# Mutations at the interface between a nanobody and a rhodanese domain-containing protein

The surface covered by this nanobody combines helices and loops of a rhodanese domain-containing protein from saccharomyceta. Hydrophobic side chains lie among mostly acidic neighbours, and the target's C-terminal tail forms part of the site. All structures and binding outcomes described here are computed rather than measured.

Target sequence: MSSITIATLPRMNRDALSALLLSTSSSPNDVAVVDVRDSDHVGGHIHSSTWVPSSTLDVRMPELIRILKDKPKVVFHCALSQQRGPSAALRYVRERESALGAEESQKQQVYVLEGGFVEWQEKYGKDTRLTEAYAEDIWREY

Starting nanobody sequence: QVQLQESGGGLVQPGGSLRLSCAASGTNSRLNVVGWYRQAPGKERELVASILGRISIDYAESVEGRFTISRDNVKNTLYLQMNSLKPEDTAMYYCRDFLSKSWGQGTQVTVSS

Co-folded model of the target and the binder:
Amino acid sequence: MSSITIATLPRMNRDALSALLLSTSSSPNDVAVVDVRDSDHVGGHIHSSTWVPSSTLDVRMPELIRILKDKPKVVFHCALSQQRGPSAALRYVRERESALGAEESQKQQVYVLEGGFVEWQEKYGKDTRLTEAYAEDIWREY
Amino acid sequence: QVQLQESGGGLVQPGGSLRLSCAASGTNSRLNVVGWYRQAPGKERELVASILGRISIDYAESVEGRFTISRDNVKNTLYLQMNSLKPEDTAMYYCRDFLSKSWGQGTQVTVSS
């Protein structure tokens, strides 16, 4: 896995992810969203996302790889997708390849959500098909 | 849209201090979800400090304890107080409004003896 890096990880913008989540295709659960925010996992989250705090990733990575085994697309994010999100995605890709082998690993595309939850909530926070538990007021300053 | 103007950069000796300002103007310029980035020569911009509404204030590990981000809602201005400056802090510093995706033009900080 020496060829993939933070810089080469694919990114997906919020509009592309929203379209995947709203798809009515024959495989409606073709994307999984992994939210790695820690104590800042407040103010809402993307619909049906799996919350795996970055601080727990060492312990939870094997289960995450198993749960997501057959997903064609997996999208990682944190608040801004500047550090924790990319780091988690990179580690997941590397550990998945180690656990499942190169052929199986190539069947899944792993992305980082560009702009993280901050950009997501700005456009999709009030859309209850796309965002759960939105609390608009905490995104405002006092 | 939102227009951002940085100021306060300059030449300072190692161990010194600078306070950067970012004045915001334009429609809906509320500075709720904002941050400071820096870009050293030959490197990509990196996030050094951020305020996310009422949720959090965060710092890059390399500046934590030395830099403080704050805002003044009356003046509609974002600040970065930089103490104990090191040569590796030399960079162009930019403010960013994450929601409008606006950038300022930048202000140069040079730490050299």

Residues are numbered sequentially along each chain, not by an antibody scheme. In the starting model, the binder's CDR2 lies against target D40, V42, L80, V118 and the tail from D137 to E141. CDR1 meets target V118 and R140, while CDR3 reaches target L80, E119 and E122. Each variant is made from the best design so far, called the incumbent, and compared with it.

## I55D

Judged against the incumbent, I55D confers greatly diminished predicted binding. Binder I55, in CDR2, rests against target D40, V42, I138 and W139, and with aspartate there the nanobody has no reliable placement. A carboxylate probably suits this site poorly, since it must shed water beside hydrophobic side chains and approach the like charge of target D40. The starting design is kept.

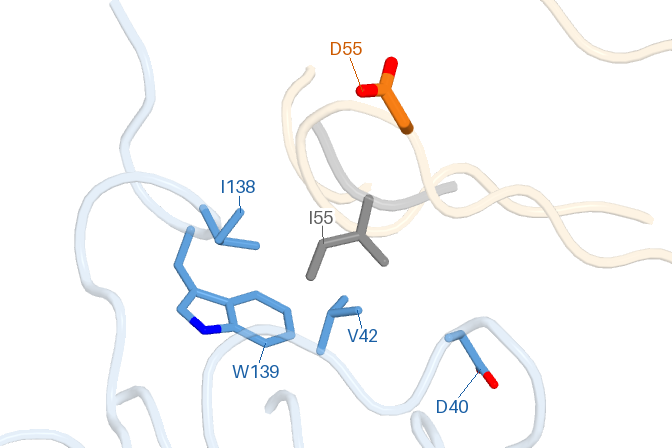
Binder I55D beside target D40, V42, I138 and W139, with the old side chain in gray, the new one in orange and target residues in blue. Dashes in these pictures mark polar contacts in a single prediction; some don't hold up in repeat predictions, and the text doesn't count them.

## R54K+L99P

In the R54K+L99P variant, predicted recognition of the target is far poorer than in the incumbent. Binder R54, in CDR2, hydrogen-bonds to the backbone of target D137 and R140 and forms a salt bridge with D137, while binder L99, in CDR3, lies against target E122. The variant cannot be positioned with confidence. Lysine keeps the charge but lacks arginine's broad hydrogen-bonding group, and proline constrains the backbone, so either mutation could be responsible. Neither is retained.

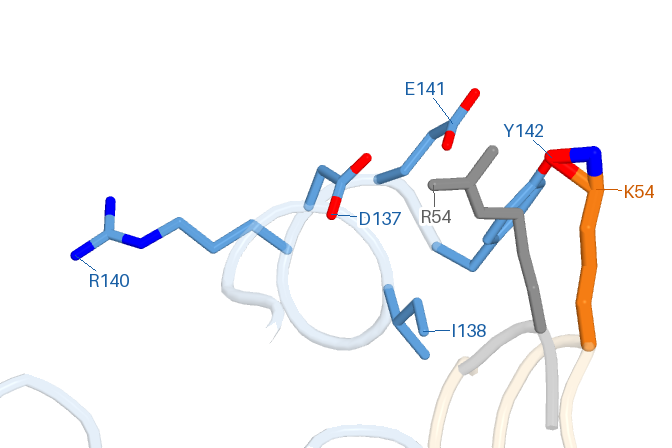
Binder R54K with target D137, I138, R140, E141 and Y142.

## L52D

Introducing L52D brings a steep decline in modelled binding. In the incumbent, this CDR2 leucine sits against target L80 and V118; the variant yields no dependable complex. The likely cause is that a charged group replaces a nonpolar contact and finds no partner in either target side chain. The mutation is discarded.

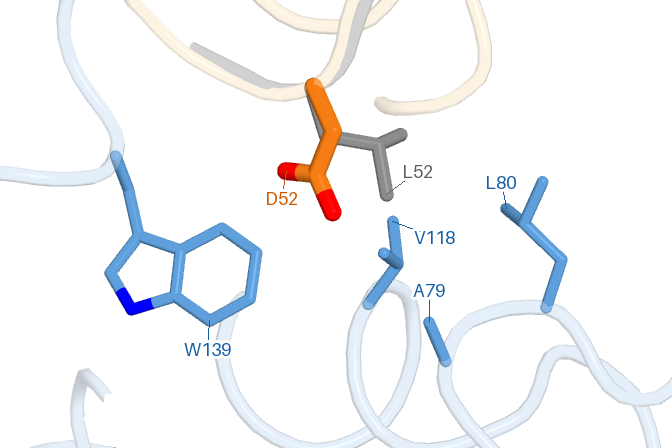
Binder L52D, laid onto the earlier design's pose, with target A79, L80, V118 and W139.

## V33W+R54K

If V33W+R54K is applied to the binder, binding is expected to go down sharply. Binder V33, in CDR1, contacts target V118, and binder R54 holds the target's tail. No trustworthy arrangement emerges for the variant. Tryptophan may be too bulky for the space that valine fills, and lysine may weaken the hydrogen bonding to the tail, but these effects cannot be separated. The incumbent stands.

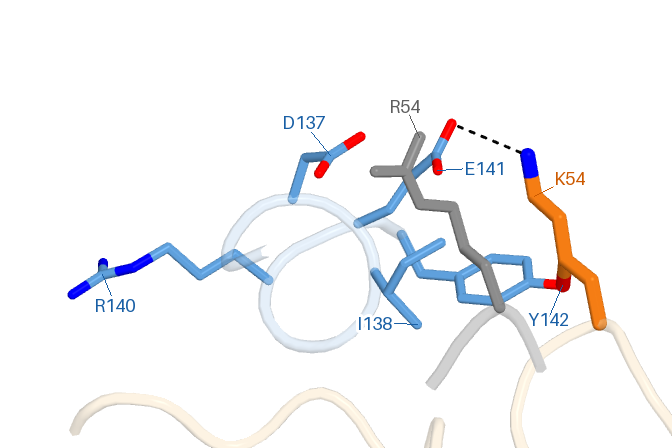
The R54K mutation of the binder beside target D137, I138 and R140 to Y142.

## N32H+S50I

Relative to the incumbent, N32H+S50I confers much weaker predicted binding. Binder N32, in CDR1, leans on target R140, whereas binder S50, in CDR2, only grazes target L80. Both replacements are larger and might crowd the interface. The variant's placement is too uncertain for contacts to explain the loss, and both mutations are dropped.

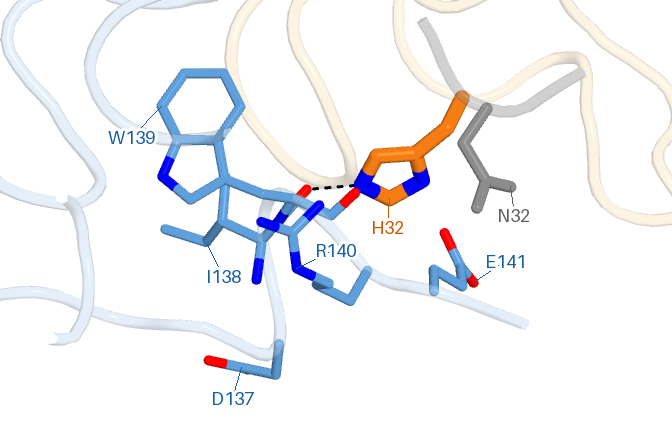
Binder N32H with target D137, I138, W139, R140 and E141.

## R54V+F98Y

In the R54V+F98Y variant, computed recognition falls far below that of the incumbent. Valine cannot supply the side-chain hydrogen bonds or salt bridge that binder R54 makes with the target's tail. Tyrosine adds a hydroxyl to binder F98, a CDR3 ring that rests on target L80. Either change could be costly, and there is no convincing model of the complex to distinguish them. The pair is set aside.

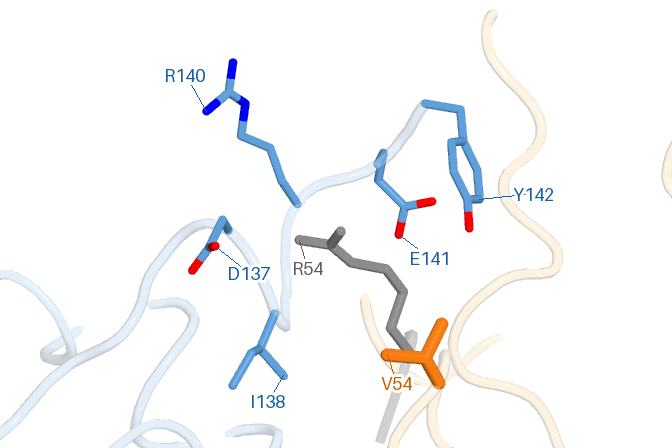
Binder R54V with target D137, I138, R140, E141 and Y142.

## I55T+K101R

Introducing I55T+K101R gives a decline in predicted binding. Threonine puts a hydroxyl where binder I55 meets target V42, I138 and W139. Binder K101, in CDR3, forms a salt bridge with target E119 but also lies near the like charge of target R14, and arginine preserves that positive charge. Lost hydrophobic contact is a plausible cause, although the variant has no reliable pose and neither mutation is tested alone. The starting design remains the incumbent.

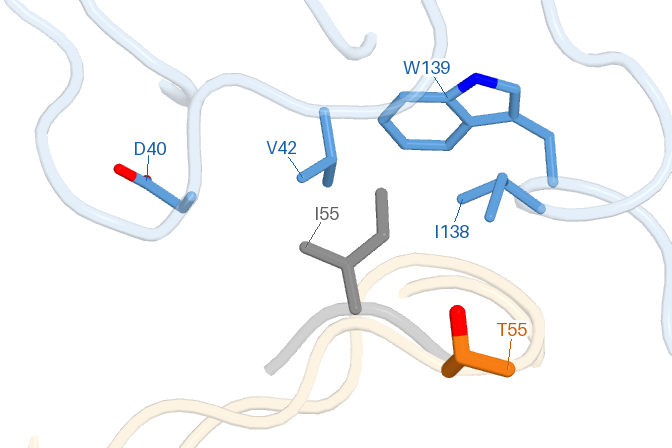
Binder I55T with target D40, V42, I138 and W139.

## L52I+S100R

If L52I+S100R is applied, binding is predicted to go up. Binder I52 keeps the leucine's contacts with target L80 and V118 and also reaches target W139. Binder position 100, in CDR3, makes no persistent target contact as serine or arginine. Elsewhere, binder N32 gains a hydrogen bond to the backbone of target W139, and binder R54 loses its salt bridge with target D137.

The contacts suggest a better fit for the β-branched side chain, but an indirect contribution from arginine, such as attraction to the acidic surface, cannot be excluded. Both mutations are carried forward in the new incumbent.

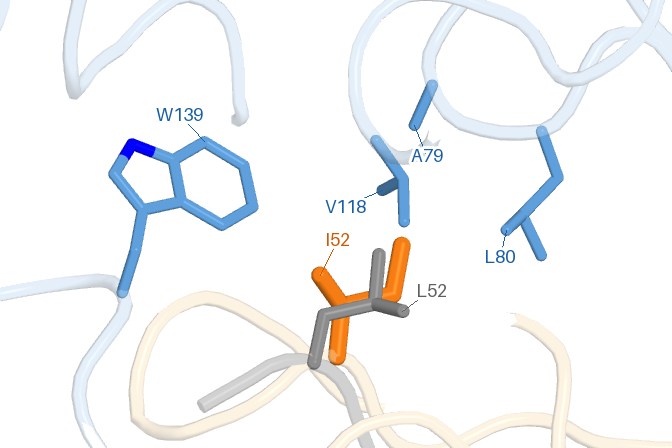
Binder L52I with target A79, L80, V118 and W139.

## I55D in the L52I+S100R background

Judged against the new incumbent, I55D confers greatly diminished modelled binding. Binder I55 still sits among target D40, V42, I138 and W139, and aspartate again leaves the complex poorly defined. The nearby change at binder position 52 apparently makes this site no more hospitable to a negative charge. Isoleucine stays.

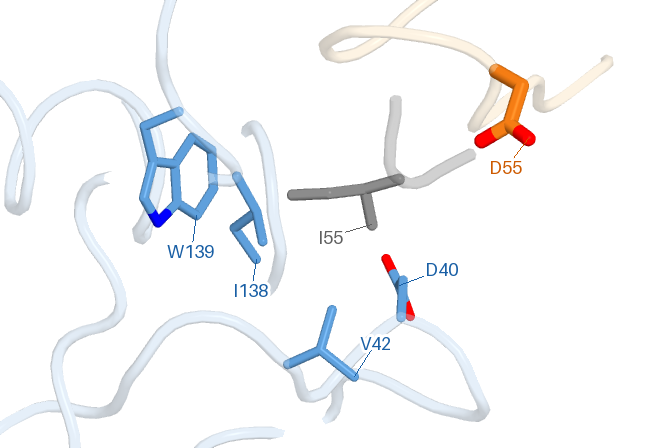
Binder I55D, superimposed on the earlier design's pose, with target D40, V42, I138 and W139.

## R54D+L99F

In the R54D+L99F variant, recognition is predicted to be much poorer than in the incumbent. Before the change, binder R54 hydrogen-bonds to the backbone of target D137, and binder L99 contacts target V118 and E122. Afterwards, no credible binding geometry is found. Aspartate may be repelled by target D137 and E141, and phenylalanine may fit less well against the helix, but their shares of the loss are unknown. Neither is adopted.

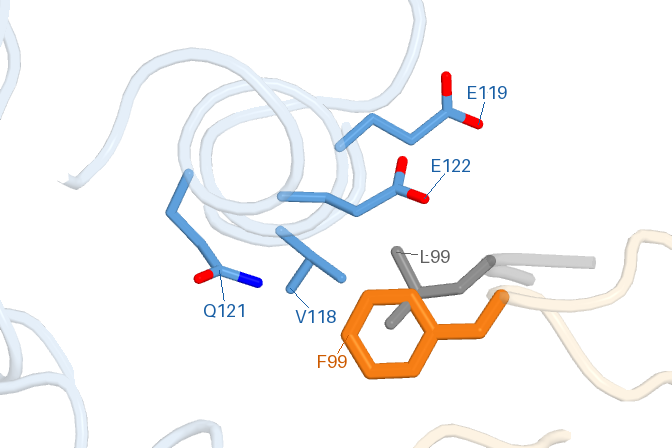
Binder L99F with target V118, E119, Q121 and E122.

## I55V+D58N

Introducing I55V+D58N produces a decline in computed binding. Binder V55 still contacts target D40, V42 and I138, but no longer reaches W139. Also in CDR2, D58N removes a like charge near target D40 and leaves an asparagine that just brushes target D40 and R84. Binder framework residue L47 gains a contact with target Q83. Losing the tryptophan contact may outweigh these apparent benefits, though the pairing leaves the cause open. The incumbent is unchanged.

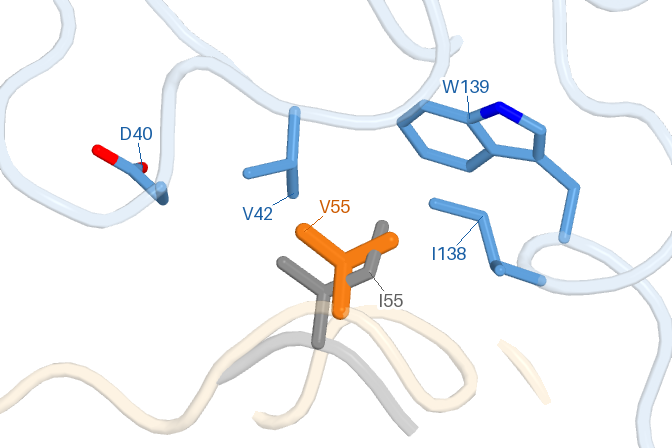
Binder I55V with target D40, V42, I138 and W139.

## I52V

If I52V is applied to the binder, predicted binding goes up. Binder I52 contacts target L80, V118 and W139, whereas valine retains only L80 in this model, so the contacts do not explain the gain. One possibility is that a smaller side chain, still nonpolar and β-branched, lets the surrounding loop settle more comfortably. This variant, which keeps S100R, becomes the incumbent.

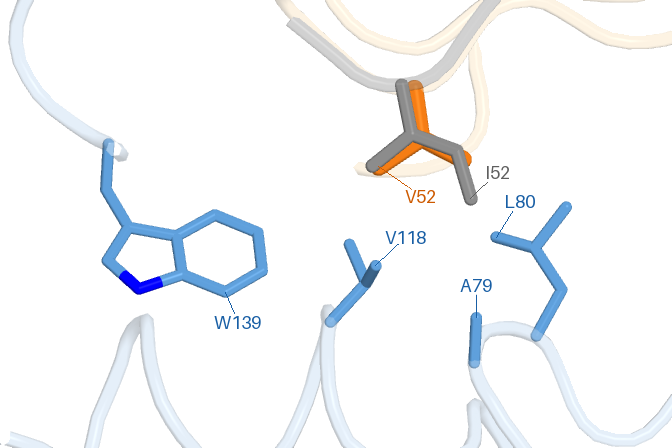
Binder I52V with target A79, L80, V118 and W139.

## S56G

Compared with the incumbent, S56G confers greatly reduced predicted binding. This CDR2 position makes only glancing contact with target D40, as either serine or glycine. Its binder neighbour I55, however, loses contact with target D40, I138 and W139, and a new salt bridge between binder D58 and target R84 does not compensate. Serine probably helps maintain the loop shape that presents I55, which the more flexible glycine may loosen. Serine is retained.

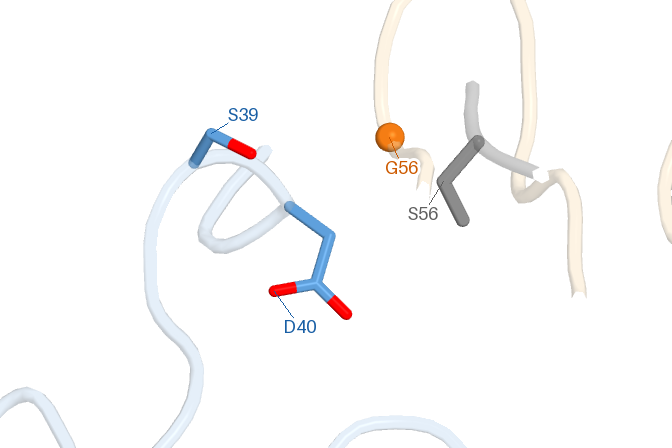
Binder S56G with target S39 and D40.

## I55D in the L52V+S100R background

In this I55D variant, modelled recognition is far poorer than in the incumbent. The contacts of binder I55 with target D40, V42, I138 and W139 give way to a complex with no well-supported orientation. The penalty thus appears with leucine, isoleucine or valine at binder position 52, which points to a local mismatch between aspartate and this patch. The mutation is rejected.

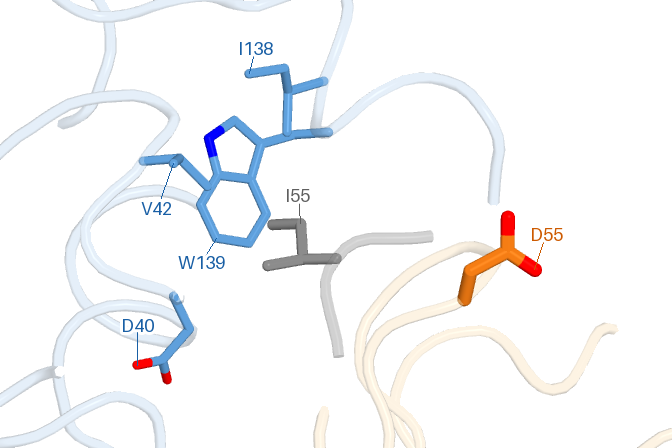
Binder I55D, placed on the earlier design's pose, beside target D40, V42, I138 and W139.

## N32F

Introducing N32F yields an improvement in predicted binding. In the incumbent, binder N32 only skims target W139, E141 and Y142, whereas phenylalanine lies against target W139, R140 and E141. Its ring probably offers a broad nonpolar face to the tryptophan and to the aliphatic parts of the charged residues. The earlier loss with N32H+S50I is compatible with this reading, since histidine is more polar and came with another mutation. N32F joins the incumbent.

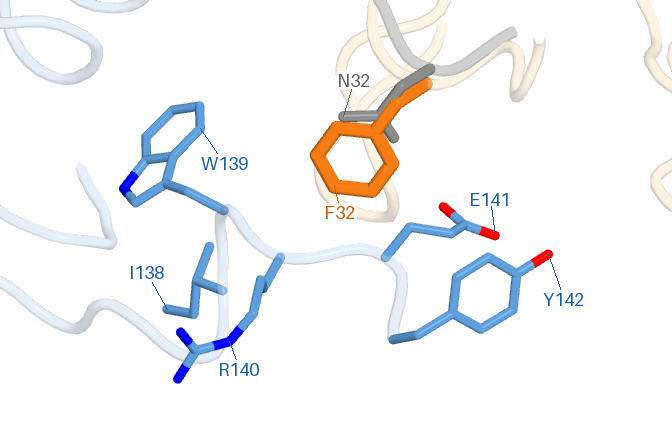
Binder N32F with target I138, W139, R140, E141 and Y142.

## I55D+D58S

If I55D+D58S is applied, binding is expected to fall steeply. Binder I55 occupies its usual site at target D40, V42, I138 and W139, while binder D58 has no lasting target contact in the incumbent. The variant cannot be placed reliably. Although D58S offsets the added negative charge, the outcome resembles that of I55D alone, suggesting that the location of the charge matters more than the total. Neither mutation is kept.

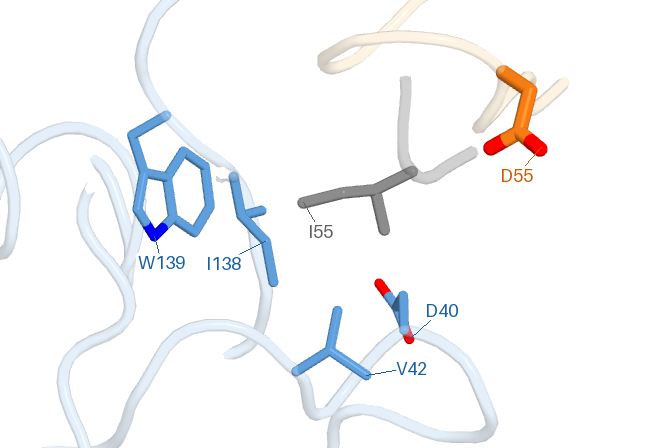
Binder I55D, overlaid on the earlier design's pose, with target D40, V42, I138 and W139.

## N32F+L52V+S100R and what the predictions favor

The best design overall carries N32F+L52V+S100R, with position 52 reached by way of isoleucine. Its predicted binding is far better than that of the starting nanobody, and its interface is modelled with moderate confidence.

Final nanobody sequence: QVQLQESGGGLVQPGGSLRLSCAASGTNSRLFVVGWYRQAPGKERELVASIVGRISIDYAESVEGRFTISRDNVKNTLYLQMNSLKPEDTAMYYCRDFLRKSWGQGTQVTVSS

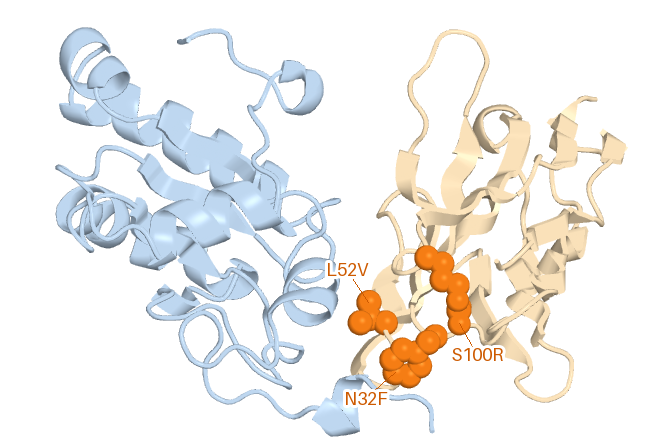
The whole final complex, with the target in pale blue, the binder in pale orange and the side chains changed by N32F+L52V+S100R as orange spheres.

The predictions favor a binder that gathers nonpolar side chains around target W139. Binder position 55 does best with isoleucine, which spans target D40, V42, I138 and W139. Binder position 52 prefers a compact hydrophobic residue, valine over isoleucine, and in the final model it contacts both target L80 and W139. At binder position 32, phenylalanine is favored against the target's tail.

Around this centre, the favored design keeps binder R54 hydrogen-bonded to the backbone of target D137 and R140, and binder K101 paired with target E119. Nonpolar binder residues also meet the target: V33 at V118, F98 at L80, and L99 at V118 and E122. These binder positions are mutated only in pairs, so their individual requirements are less certain, as is the value of binder R100. Binder R30 against target E141 and Y142, and binder Y37 and L47 against target Q82, complete the interface but are untested.

The predictions most clearly disfavor aspartate at binder positions 52 and 55, and glycine at position 56, where serine appears to support the loop despite little contact of its own. More tentatively, they argue against shortening binder I55 or replacing binder R54.